Minibinder variants against a bacterial clan AA aspartic protease

Target, a bacterial clan AA aspartic protease: MGITYAEIELIRSDDRALFREGYIQEDQIKSIKVRALVDSGSSMLAITEAVKNQLNLRKIDERQAELADGSIVRLEIVGPVEIRFENRITTVRAMVVPNSNVVLLGAIPMQDMDVLIDPKREQLIVNPESPDIARMLLK

Starting binder: DNDEDIIDIITNPNNDLGILILLDIMFGFNNKDIDLEDIKKVEREELEKTEDARKLRVTITYDKDGEEKTKTATILLPKPQ

The predicted pose of the binder on its target:
């Protein structure tokens, strides 16, 4: 199994809501197209500091680690973020990895969008058994 | 929709997010030299497990300038709430 990248669009969900309510115009909705590493072994969307800043995403939580020298590393959780891939959309929270240059697309947004990795082509694709509408699995 | 805890992310050998976080932690926040493709091996050893935290020794083996190198750090990860 090789490395899979996909083009996705990340949208500031709060701006979409403001547009729906008439407070801003559609061209004021912050969004970015990025090449994401598809990583079904991870659960969440992870983004770079640059993406966080460009979308002006707000902190809503954090995770911490302590190094042996006693220093604290804080990893912010930001959002909400909409993810678009082809005709599929989901809204998630994202972890910011400060010095990463890679956006990671994890399993939770993949499952919600009903997208999967085609193992022969190593491509992210919409579920071909339901191309027009995402299917949800009962948990 | 709970996010994955940092201990679960870092200890999972099957995801790249944990490796990206370890690169930030172990090589510093201005690391521009070592990417995922340079990593040859990540070894994780649990040194201590308490009700409040996990202590891990992490060793990364990586290529730099045509040479294989290692870096080791000890990380204390708080238990999730």
């Amino acid at each position: 199994m090789g490395i899979t990248y996909a083009e996705i669009e990340l949208i500031r969900s709060d701006d979409r809501a403001l547009f729906r309510e008439g407070y801003i115009q559609e061209d004021q909705i912050k969004s970015i197209k990025v090449r994401a590493l598809v990583d079904s072994g991870s659960s969440m969307l992870a983004i770079t500091e640059a993406v966080k800043n460009q979308l002006n995403l707000r902190k809503i939580d954090e995770r911490q680690a302590e190094l042996a020298d006693g220093s604290i590393v804080r990893l912010e959780i930001v959002g909400p973020v909409e993810i678009r891939f082809e005709n599929r959309i989901t809204t998630v929270r994202a972890m910011v990895v400060p010095n990463s240059n890679v956006v990671l697309l994890g399993a939770i947004p993949m499952q919600d969008m009903d997208v999967l990795i085609d193992p022969k082509r190593e491509q992210l694709i919409v579920n071909p058994e339901s191309p027009d509408i995402a299917r949800m699995l009962l948990k | 929709d709970n996010d994955e805890d940092i201990i679960d992310i870092i200890t999972n050998p099957n995801n790249d997010l944990g490796i990206l976080i370890l690169l930030d932690i172990m090589f510093g926040f201005n690391n521009k030299d070592i990417d995922l493709e340079d990593i040859k091996k990540v070894e994780r050893e649990e040194l201590e497990k308490t009700e409040d935290a996990r202590k891990l020794r992490v060793t990364i083996t990586y290529d730099k300038d045509g040479e294989e190198k290692t870096k080791t750090a000890t990380i204390l990860l708080p238990k999730p709430q």

All structures here are computed, and every effect on binding is a prediction rather than a measurement.

Variant 1. Introducing p.Lys32Arg into the binder decreases its predicted affinity for the target. Lys32, in helix 3, only grazes target Asn99, and with arginine the binder has no reliable placement. Both side chains are positive, and so faint a contact does not explain the loss. The starting design remains the baseline, the best design so far.

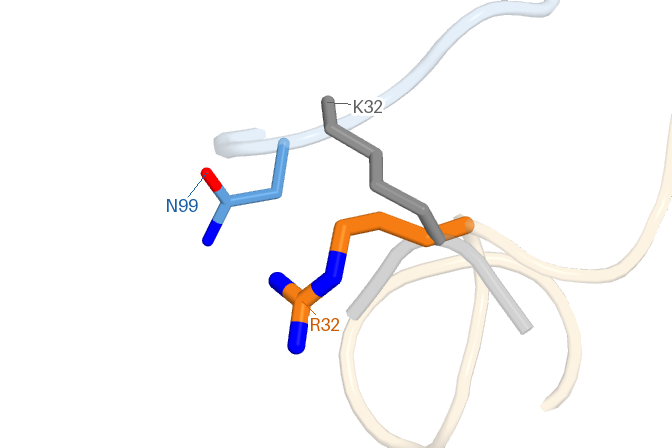
Binder mutation p.Lys32Arg beside target Asn99, with the old side chain in gray, the new one in orange and the target in blue. Dashes in these pictures mark polar contacts in a single prediction; a bond that most other predictions lack is treated as absent in the text.

Variant 2. The p.Phe29Arg form of the binder is predicted to grip the target more tightly. Either residue at this helix 3 position merely brushes target Asn99, but binder Leu17, Ile21 and Asp24 gain packing against target Met44, Met95 and Pro98, respectively. The benefit may therefore be indirect, through better seating of helix 2. Arg29 joins the baseline.

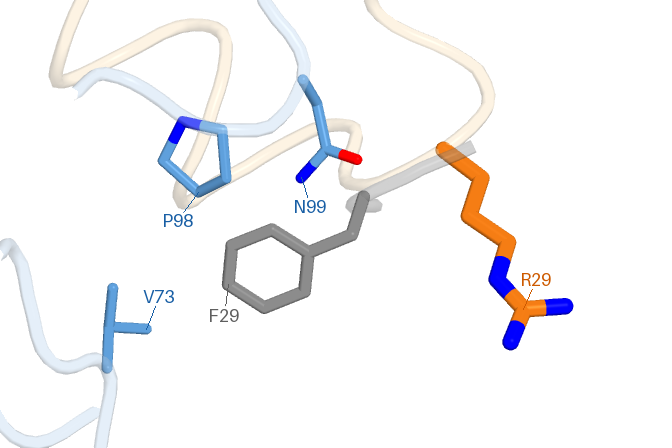
Mutation p.Phe29Arg with target Val73, Pro98 and Asn99.

Variant 3. Following p.Asp24Tyr, the modeled complex shows impaired binding. Asp24, in helix 2, lies against target Val97, Pro98 and Asn99 and hydrogen-bonds to both the backbone and side chain of Asn99. With tyrosine, no dependable binding arrangement emerges, possibly because the bulky ring cannot reproduce those short polar links. The baseline keeps Asp24.

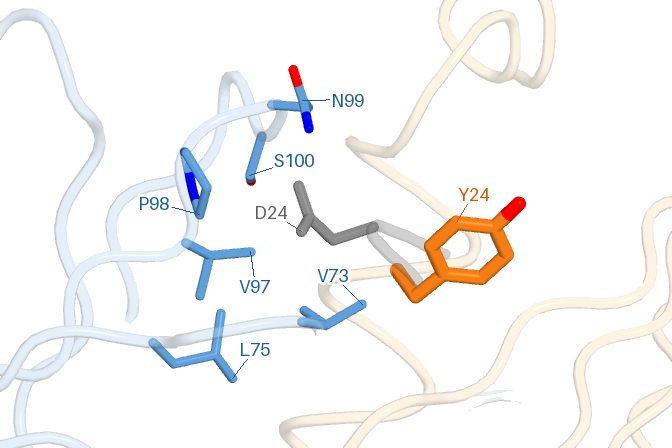
Mutation p.Asp24Tyr, overlaid on the earlier design's pose, with target Val73, Leu75 and Val97 to Ser100.

Variant 4. In this binder, p.Asp16Leu does not appreciably alter predicted binding. Leucine removes a negative charge from helix 2 next to target Asp39, while keeping the packing against target Leu37 and Asp39 and the backbone hydrogen bonds. Any relief of repulsion may be offset elsewhere, as binder Ile6 loses contact with target Gln64 and Leu75. The mutation is not retained.

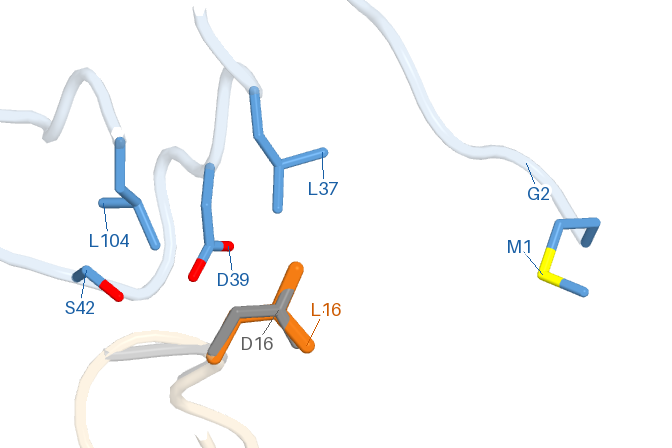
Mutation p.Asp16Leu with target Leu37, Asp39, Ser42 and Leu104.

Variant 5. Taken alone, the p.Leu17Phe variant is expected to bind far less tightly than the baseline. Leu17, in helix 2, rests on target Met44 and hydrogen-bonds through its backbone to target Ser42. Phenylalanine leaves the binder's placement uncertain. Since it is also hydrophobic, the likely problem is the size and shape of its ring. Leu17 stays.

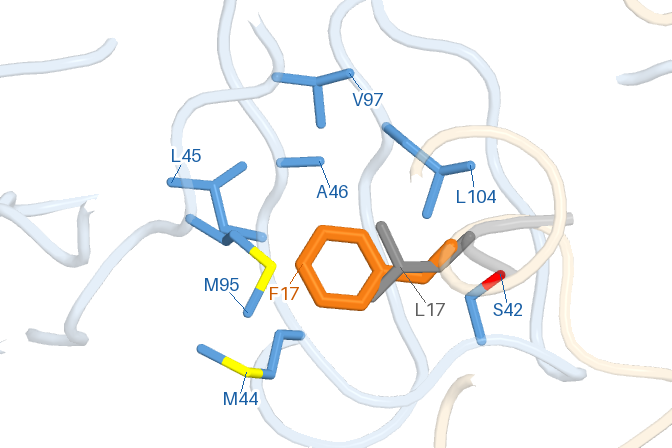
Mutation p.Leu17Phe among target Ser42, Met44, Met95 and Leu104.

Variant 6. It seems that p.Asp24Tyr and p.Pro78Lys, placed together in the baseline, are favorable to predicted binding. Tyr24 gives up aspartate's hydrogen bonds to target Asn99 and lies against target Val73, Leu75 and Pro98. In strand 3, Pro78 only skims target Gln64 and Ala65, whereas Lys78 packs against target Glu66 and pairs with it backbone to backbone. Binder Thr74 loses its hold on target Ala68. Unlike proline, lysine has a backbone NH, which may help the strands pair. Tyr24 alone is unfavorable in variant 3, so Lys78 makes the difference here, though whether tyrosine helps alongside it is untested. Both mutations enter the baseline.

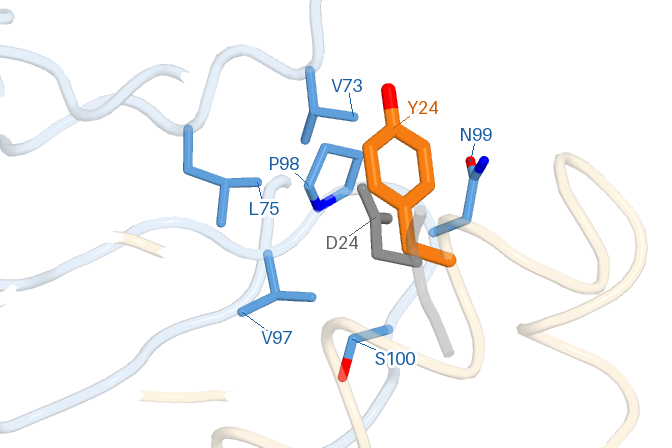
Mutation p.Asp24Tyr with target Val73, Leu75, Pro98 and Asn99.

Variant 7. Introducing p.Asn15Asp and p.Arg29Gln greatly decreases the binder's predicted affinity. The binder adopts a different pose. Loop residue Asn15 sits against target Gly41 and Ser42, but Asp15 scarcely reaches target Ser43, and Gln29 loses arginine's faint contact with target Asn99. Added negative charge near target Asp39 could contribute, although the effects of the mutations cannot be separated. Neither is kept.

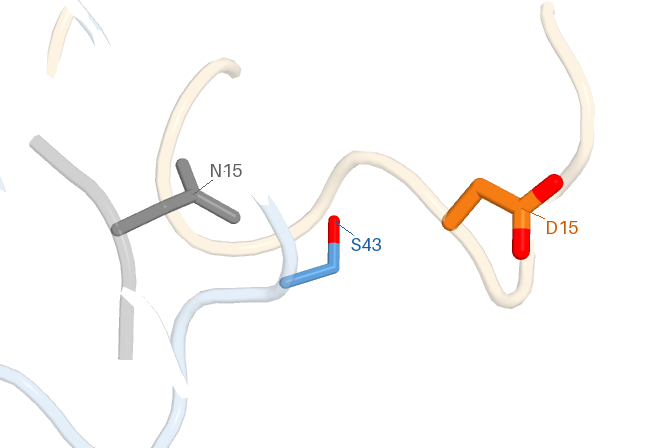
Mutation p.Asn15Asp near target Ser43, with the old binder overlaid on the new pose.

Variant 8. The p.Lys78Leu form is predicted to grip the target far less tightly. Position 78 loses its packing and backbone pairing with target Glu66, the binder shifts, and binder Asn31 leaves target Pro98 and Asn99. Leucine also has a backbone NH, so lysine's side chain appears to matter, perhaps because its positive charge suits the acidic Glu66. Lys78 stays.

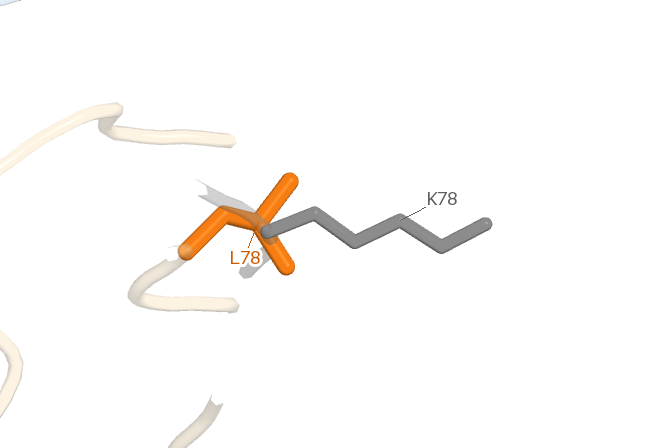
Mutation p.Lys78Leu, with the old binder overlaid on the new pose and no target residue near enough to draw.

Variant 9. Following p.Leu77His, the modeled complex shows essentially unchanged binding. In strand 3, Leu77 lightly touches target Ala65, Glu66 and Leu67, and histidine just reaches target Gln64. Binder Thr74 regains backbone pairing with target Ala68 while binder Lys32 loses its pairing with target Asn99, so the surrounding changes may cancel. The baseline keeps Leu77.

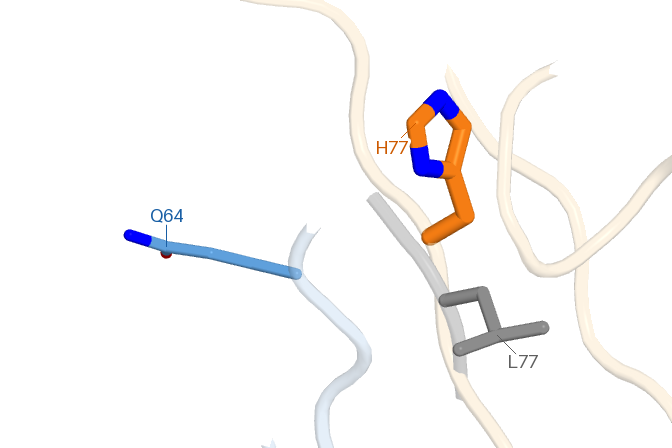
Mutation p.Leu77His near target Gln64, with the old binder overlaid on the new pose.

Variant 10. In this binder, p.Leu17His sharply reduces predicted binding. Leu17 now nestles against target Met44, Met95 and Leu104. Histidine keeps these neighbors, adds target Ala46 and hydrogen-bonds to the Met44 backbone, but the bond to target Ser42 disappears, as does the salt bridge from binder Asp3 to target Arg63. Fitting a polar ring into this greasy patch probably costs more than the new contacts return. Leu17 is retained.

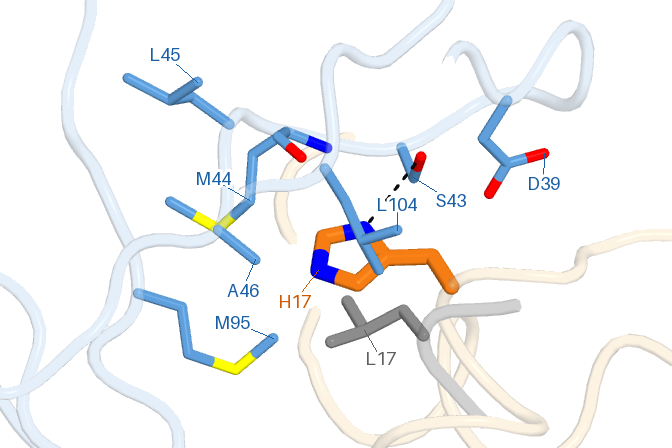
Mutation p.Leu17His among target Met44, Ala46, Met95 and Leu104.

Variant 11. Taken alone, the p.Leu20Thr variant may well bind as tightly as the baseline, according to the prediction. This helix 2 position trades packing against target Leu104 for target Val97, and binder Leu17 loses its backbone bond to target Ser42. Threonine's methyl group may preserve enough nonpolar contact. The mutation is not carried forward.

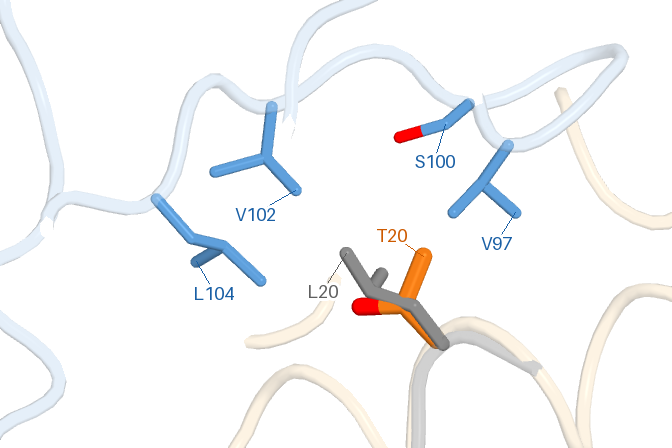
Mutation p.Leu20Thr with target Val97, Val102 and Leu104.

Variant 12. It seems that p.Asp16Phe, when placed in the baseline, is favorable to predicted binding. Phenylalanine keeps the packing against target Leu37, Asp39 and Leu104 and the backbone bond to Asp39, removes the like-charge pairing and reaches target Met1. Binder Asn12 also gains a hydrogen bond to the backbone of target Gly41. Leucine removes the same charge without benefit in variant 4, albeit on an earlier baseline, so the ring's broader surface probably matters. Phe16 joins the baseline.

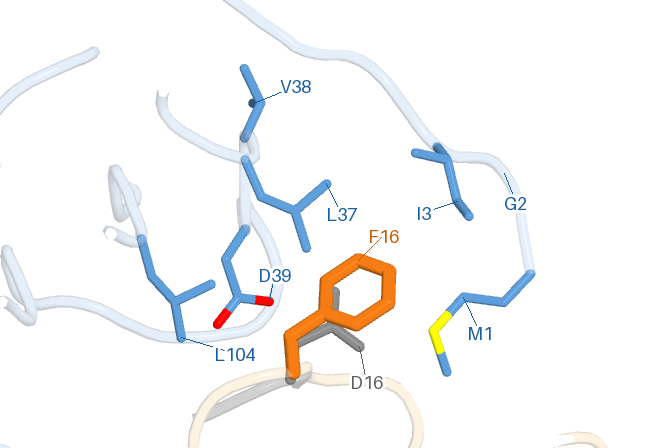
Mutation p.Asp16Phe with target Met1, Ile3, Leu37, Asp39 and Leu104.

Variant 13. Introducing p.Leu17Ser into the binder decreases its computed affinity. Serine hydrogen-bonds to target Ser42 through both backbone and side chain, but gives up leucine's packing against target Met95 and Leu104 and its backbone bond to target Asp39. The small polar residue likely leaves the hydrophobic patch poorly covered. The baseline is unchanged.

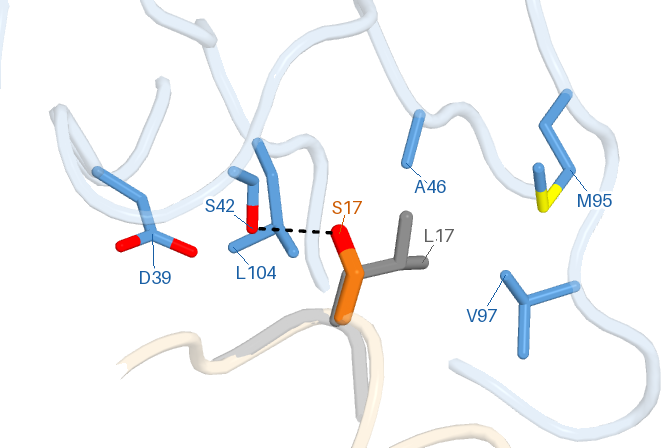
Mutation p.Leu17Ser with target Asp39, Ser42, Met95 and Leu104.

Variant 14. The p.Asn15Ser form is expected to grip the target about as tightly as the baseline. Asn15 rests against target Gly41 and Ser42, whereas the shorter serine only skims these and target Asp39. Close packing from this loop position appears dispensable, at least with a small, neutral replacement. Asn15 stays.

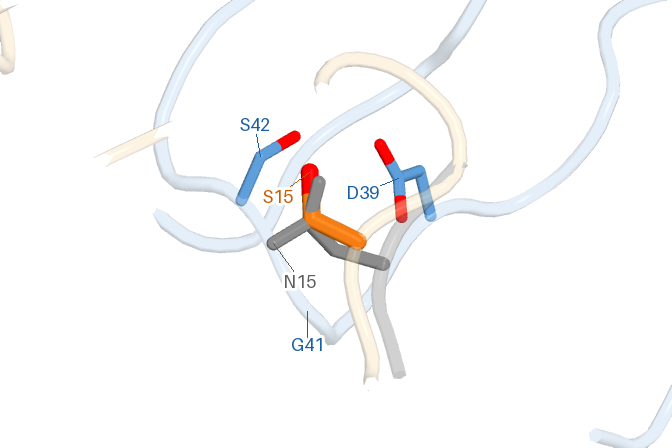
Mutation p.Asn15Ser beside target Asp39, Gly41 and Ser42.

Variant 15. Following p.Arg29Ser, the complex shows much the same predicted binding. Serine, like arginine, makes only glancing contact with target Asn99, while binder Asn31 picks up contacts with target Pro98 and Asn99. This suggests that the gain in variant 2 owes more to replacing phenylalanine with a polar residue than to arginine's charge. The baseline keeps Arg29.

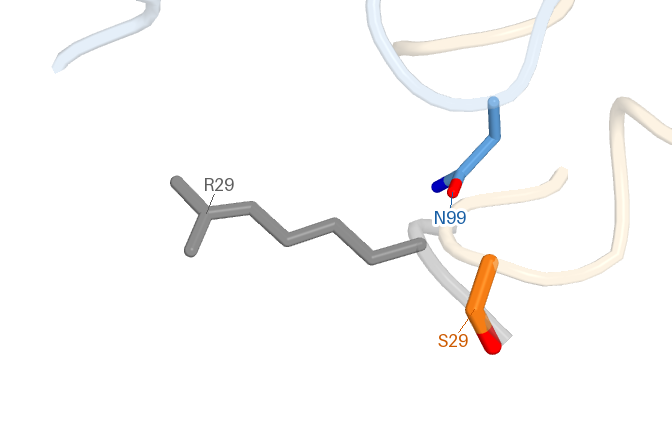
Mutation p.Arg29Ser beside target Asn99.

Variant 16. In this binder, p.Leu17Tyr greatly reduces modeled binding. Tyrosine lies against target Ser42, Met44, Ala46 and Leu104, but loses leucine's contact with target Met95 and its backbone bond to target Asp39. Binder Tyr24 also parts from target Leu75. As with phenylalanine and histidine, a rigid ring seems a poor fit for this site. Leu17 is kept.

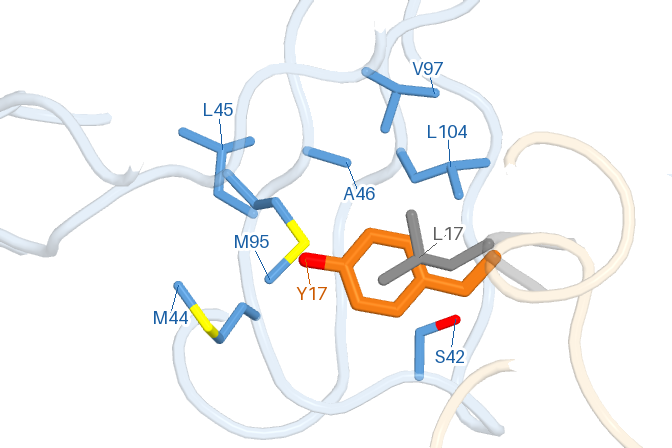
Mutation p.Leu17Tyr among target Ser42, Met44, Ala46, Met95 and Leu104.

Variant 17. Taken together, p.Pro13Asp and p.Phe16Glu give a variant predicted to bind far less tightly than the baseline. The binder docks differently. Loop residue Pro13 has no lasting target contact, whereas Asp13 forms a salt bridge with target Arg63. Glu16 hydrogen-bonds to target Ser43 in place of all the Phe16 contacts. Lost hydrophobic packing and repulsion from target Asp39 are plausible causes, but neither mutation is tested alone. Both are dropped.

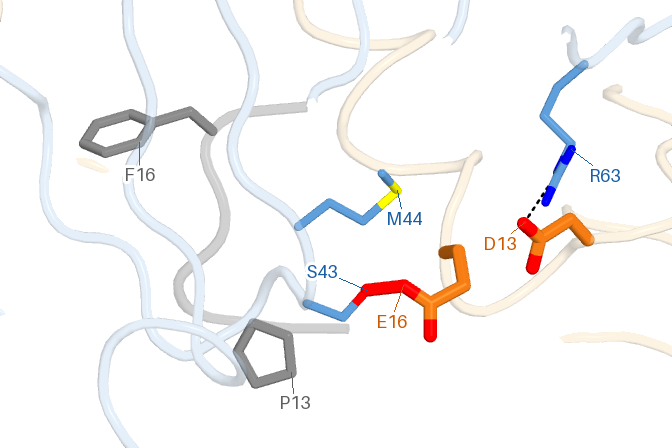
Mutations p.Pro13Asp and p.Phe16Glu near target Ser43, Met44 and Arg63, with the old binder overlaid on the new pose.

Variant 18. Placed in the baseline, p.Asn31Ala seems favorable to predicted binding. Asn31, in helix 3, has no persistent target contact in this baseline, and alanine only brushes target Asn99. Elsewhere, binder Phe16 reaches target Ile3, binder Leu20 meets target Val102, and binder Lys32 pairs backbone to backbone with target Asn99. Alanine's preference for helices may steady this segment and help seat its neighbors. Ala31 joins the baseline.

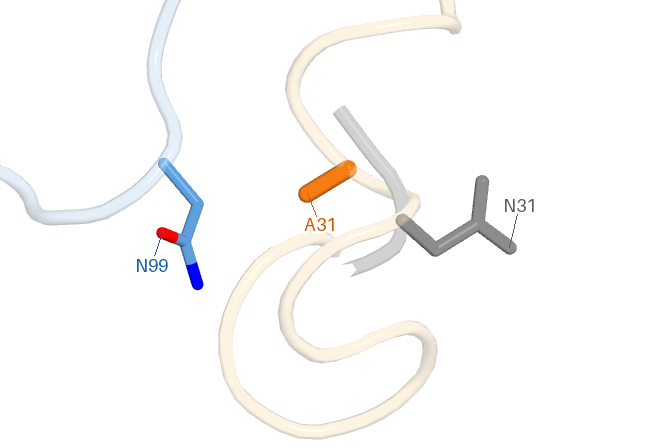
Mutation p.Asn31Ala near target Asn99, with the old binder overlaid on the new pose.

Variant 19. Introducing p.Asn2Leu leaves the binder's predicted affinity about the same. Asn2, in the N-terminal loop, makes no consistent contact, whereas leucine rests on target Ile108. That gain may be balanced by binder Leu20 leaving target Val102 and binder Asp35 losing its hydrogen bond to target Asn101. The mutation is not retained.

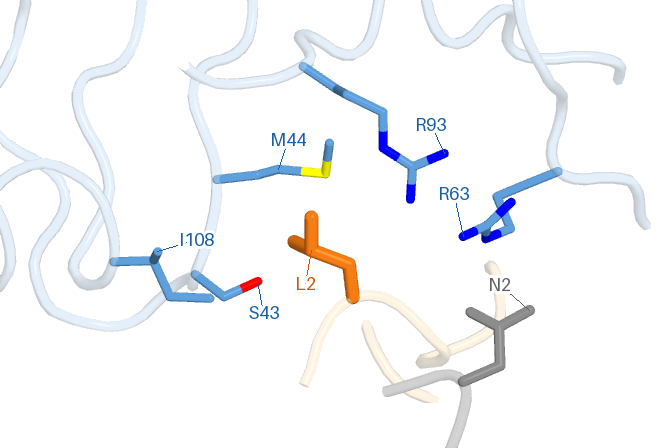
Mutation p.Asn2Leu with target Arg63, Arg93 and Ile108, the old binder overlaid on the new pose.

The best design overall is variant 18, which carries p.Asp16Phe, p.Asp24Tyr, p.Phe29Arg, p.Asn31Ala and p.Pro78Lys. It is predicted to bind far better than the starting design, and its interface is modeled with confidence.

Final binder: DNDEDIIDIITNPNNFLGILILLYIMFGRNAKDIDLEDIKKVEREELEKTEDARKLRVTITYDKDGEEKTKTATILLKKPQ

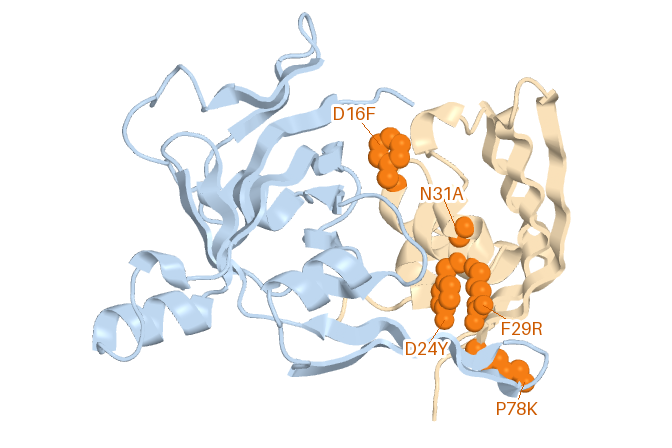
The whole final complex, with the target in pale blue, the binder in pale orange and side chains that differ from the start as orange spheres.

Against this target, the predictions favor a hydrophobic face on binder helix 2. Phenylalanine at position 16 covers target Met1, Ile3, Leu37 and Leu104 without putting a negative charge beside target Asp39. Position 17, against target Met95 and Leu104, prefers leucine to every replacement tried, and the backbones of both positions hydrogen-bond to Asp39. Binder Leu20 meets target Val102 and Leu104, although threonine is tolerated there. Binder Ile21, Tyr24 and Ile25 extend the face over target Leu67, Val73, Leu75 and Pro98, with Tyr24 supported only in the company of Lys78.

The predictions also favor backbone pairing around this face: binder Leu76 and Lys78 with target Ala68 and Glu66, and binder Lys32 with target Asn99. Lysine is the preferred residue tried at binder positions 32 and 78, while position 29 suits a polar residue and position 31 alanine. They disfavor rings or serine at 17, leucine at 78, arginine at 32, and the paired mutations that bring acidic residues into binder positions 13 to 16. New hydrogen bonds or salt bridges are not expected to help when they come at the expense of the hydrophobic fit of helix 2.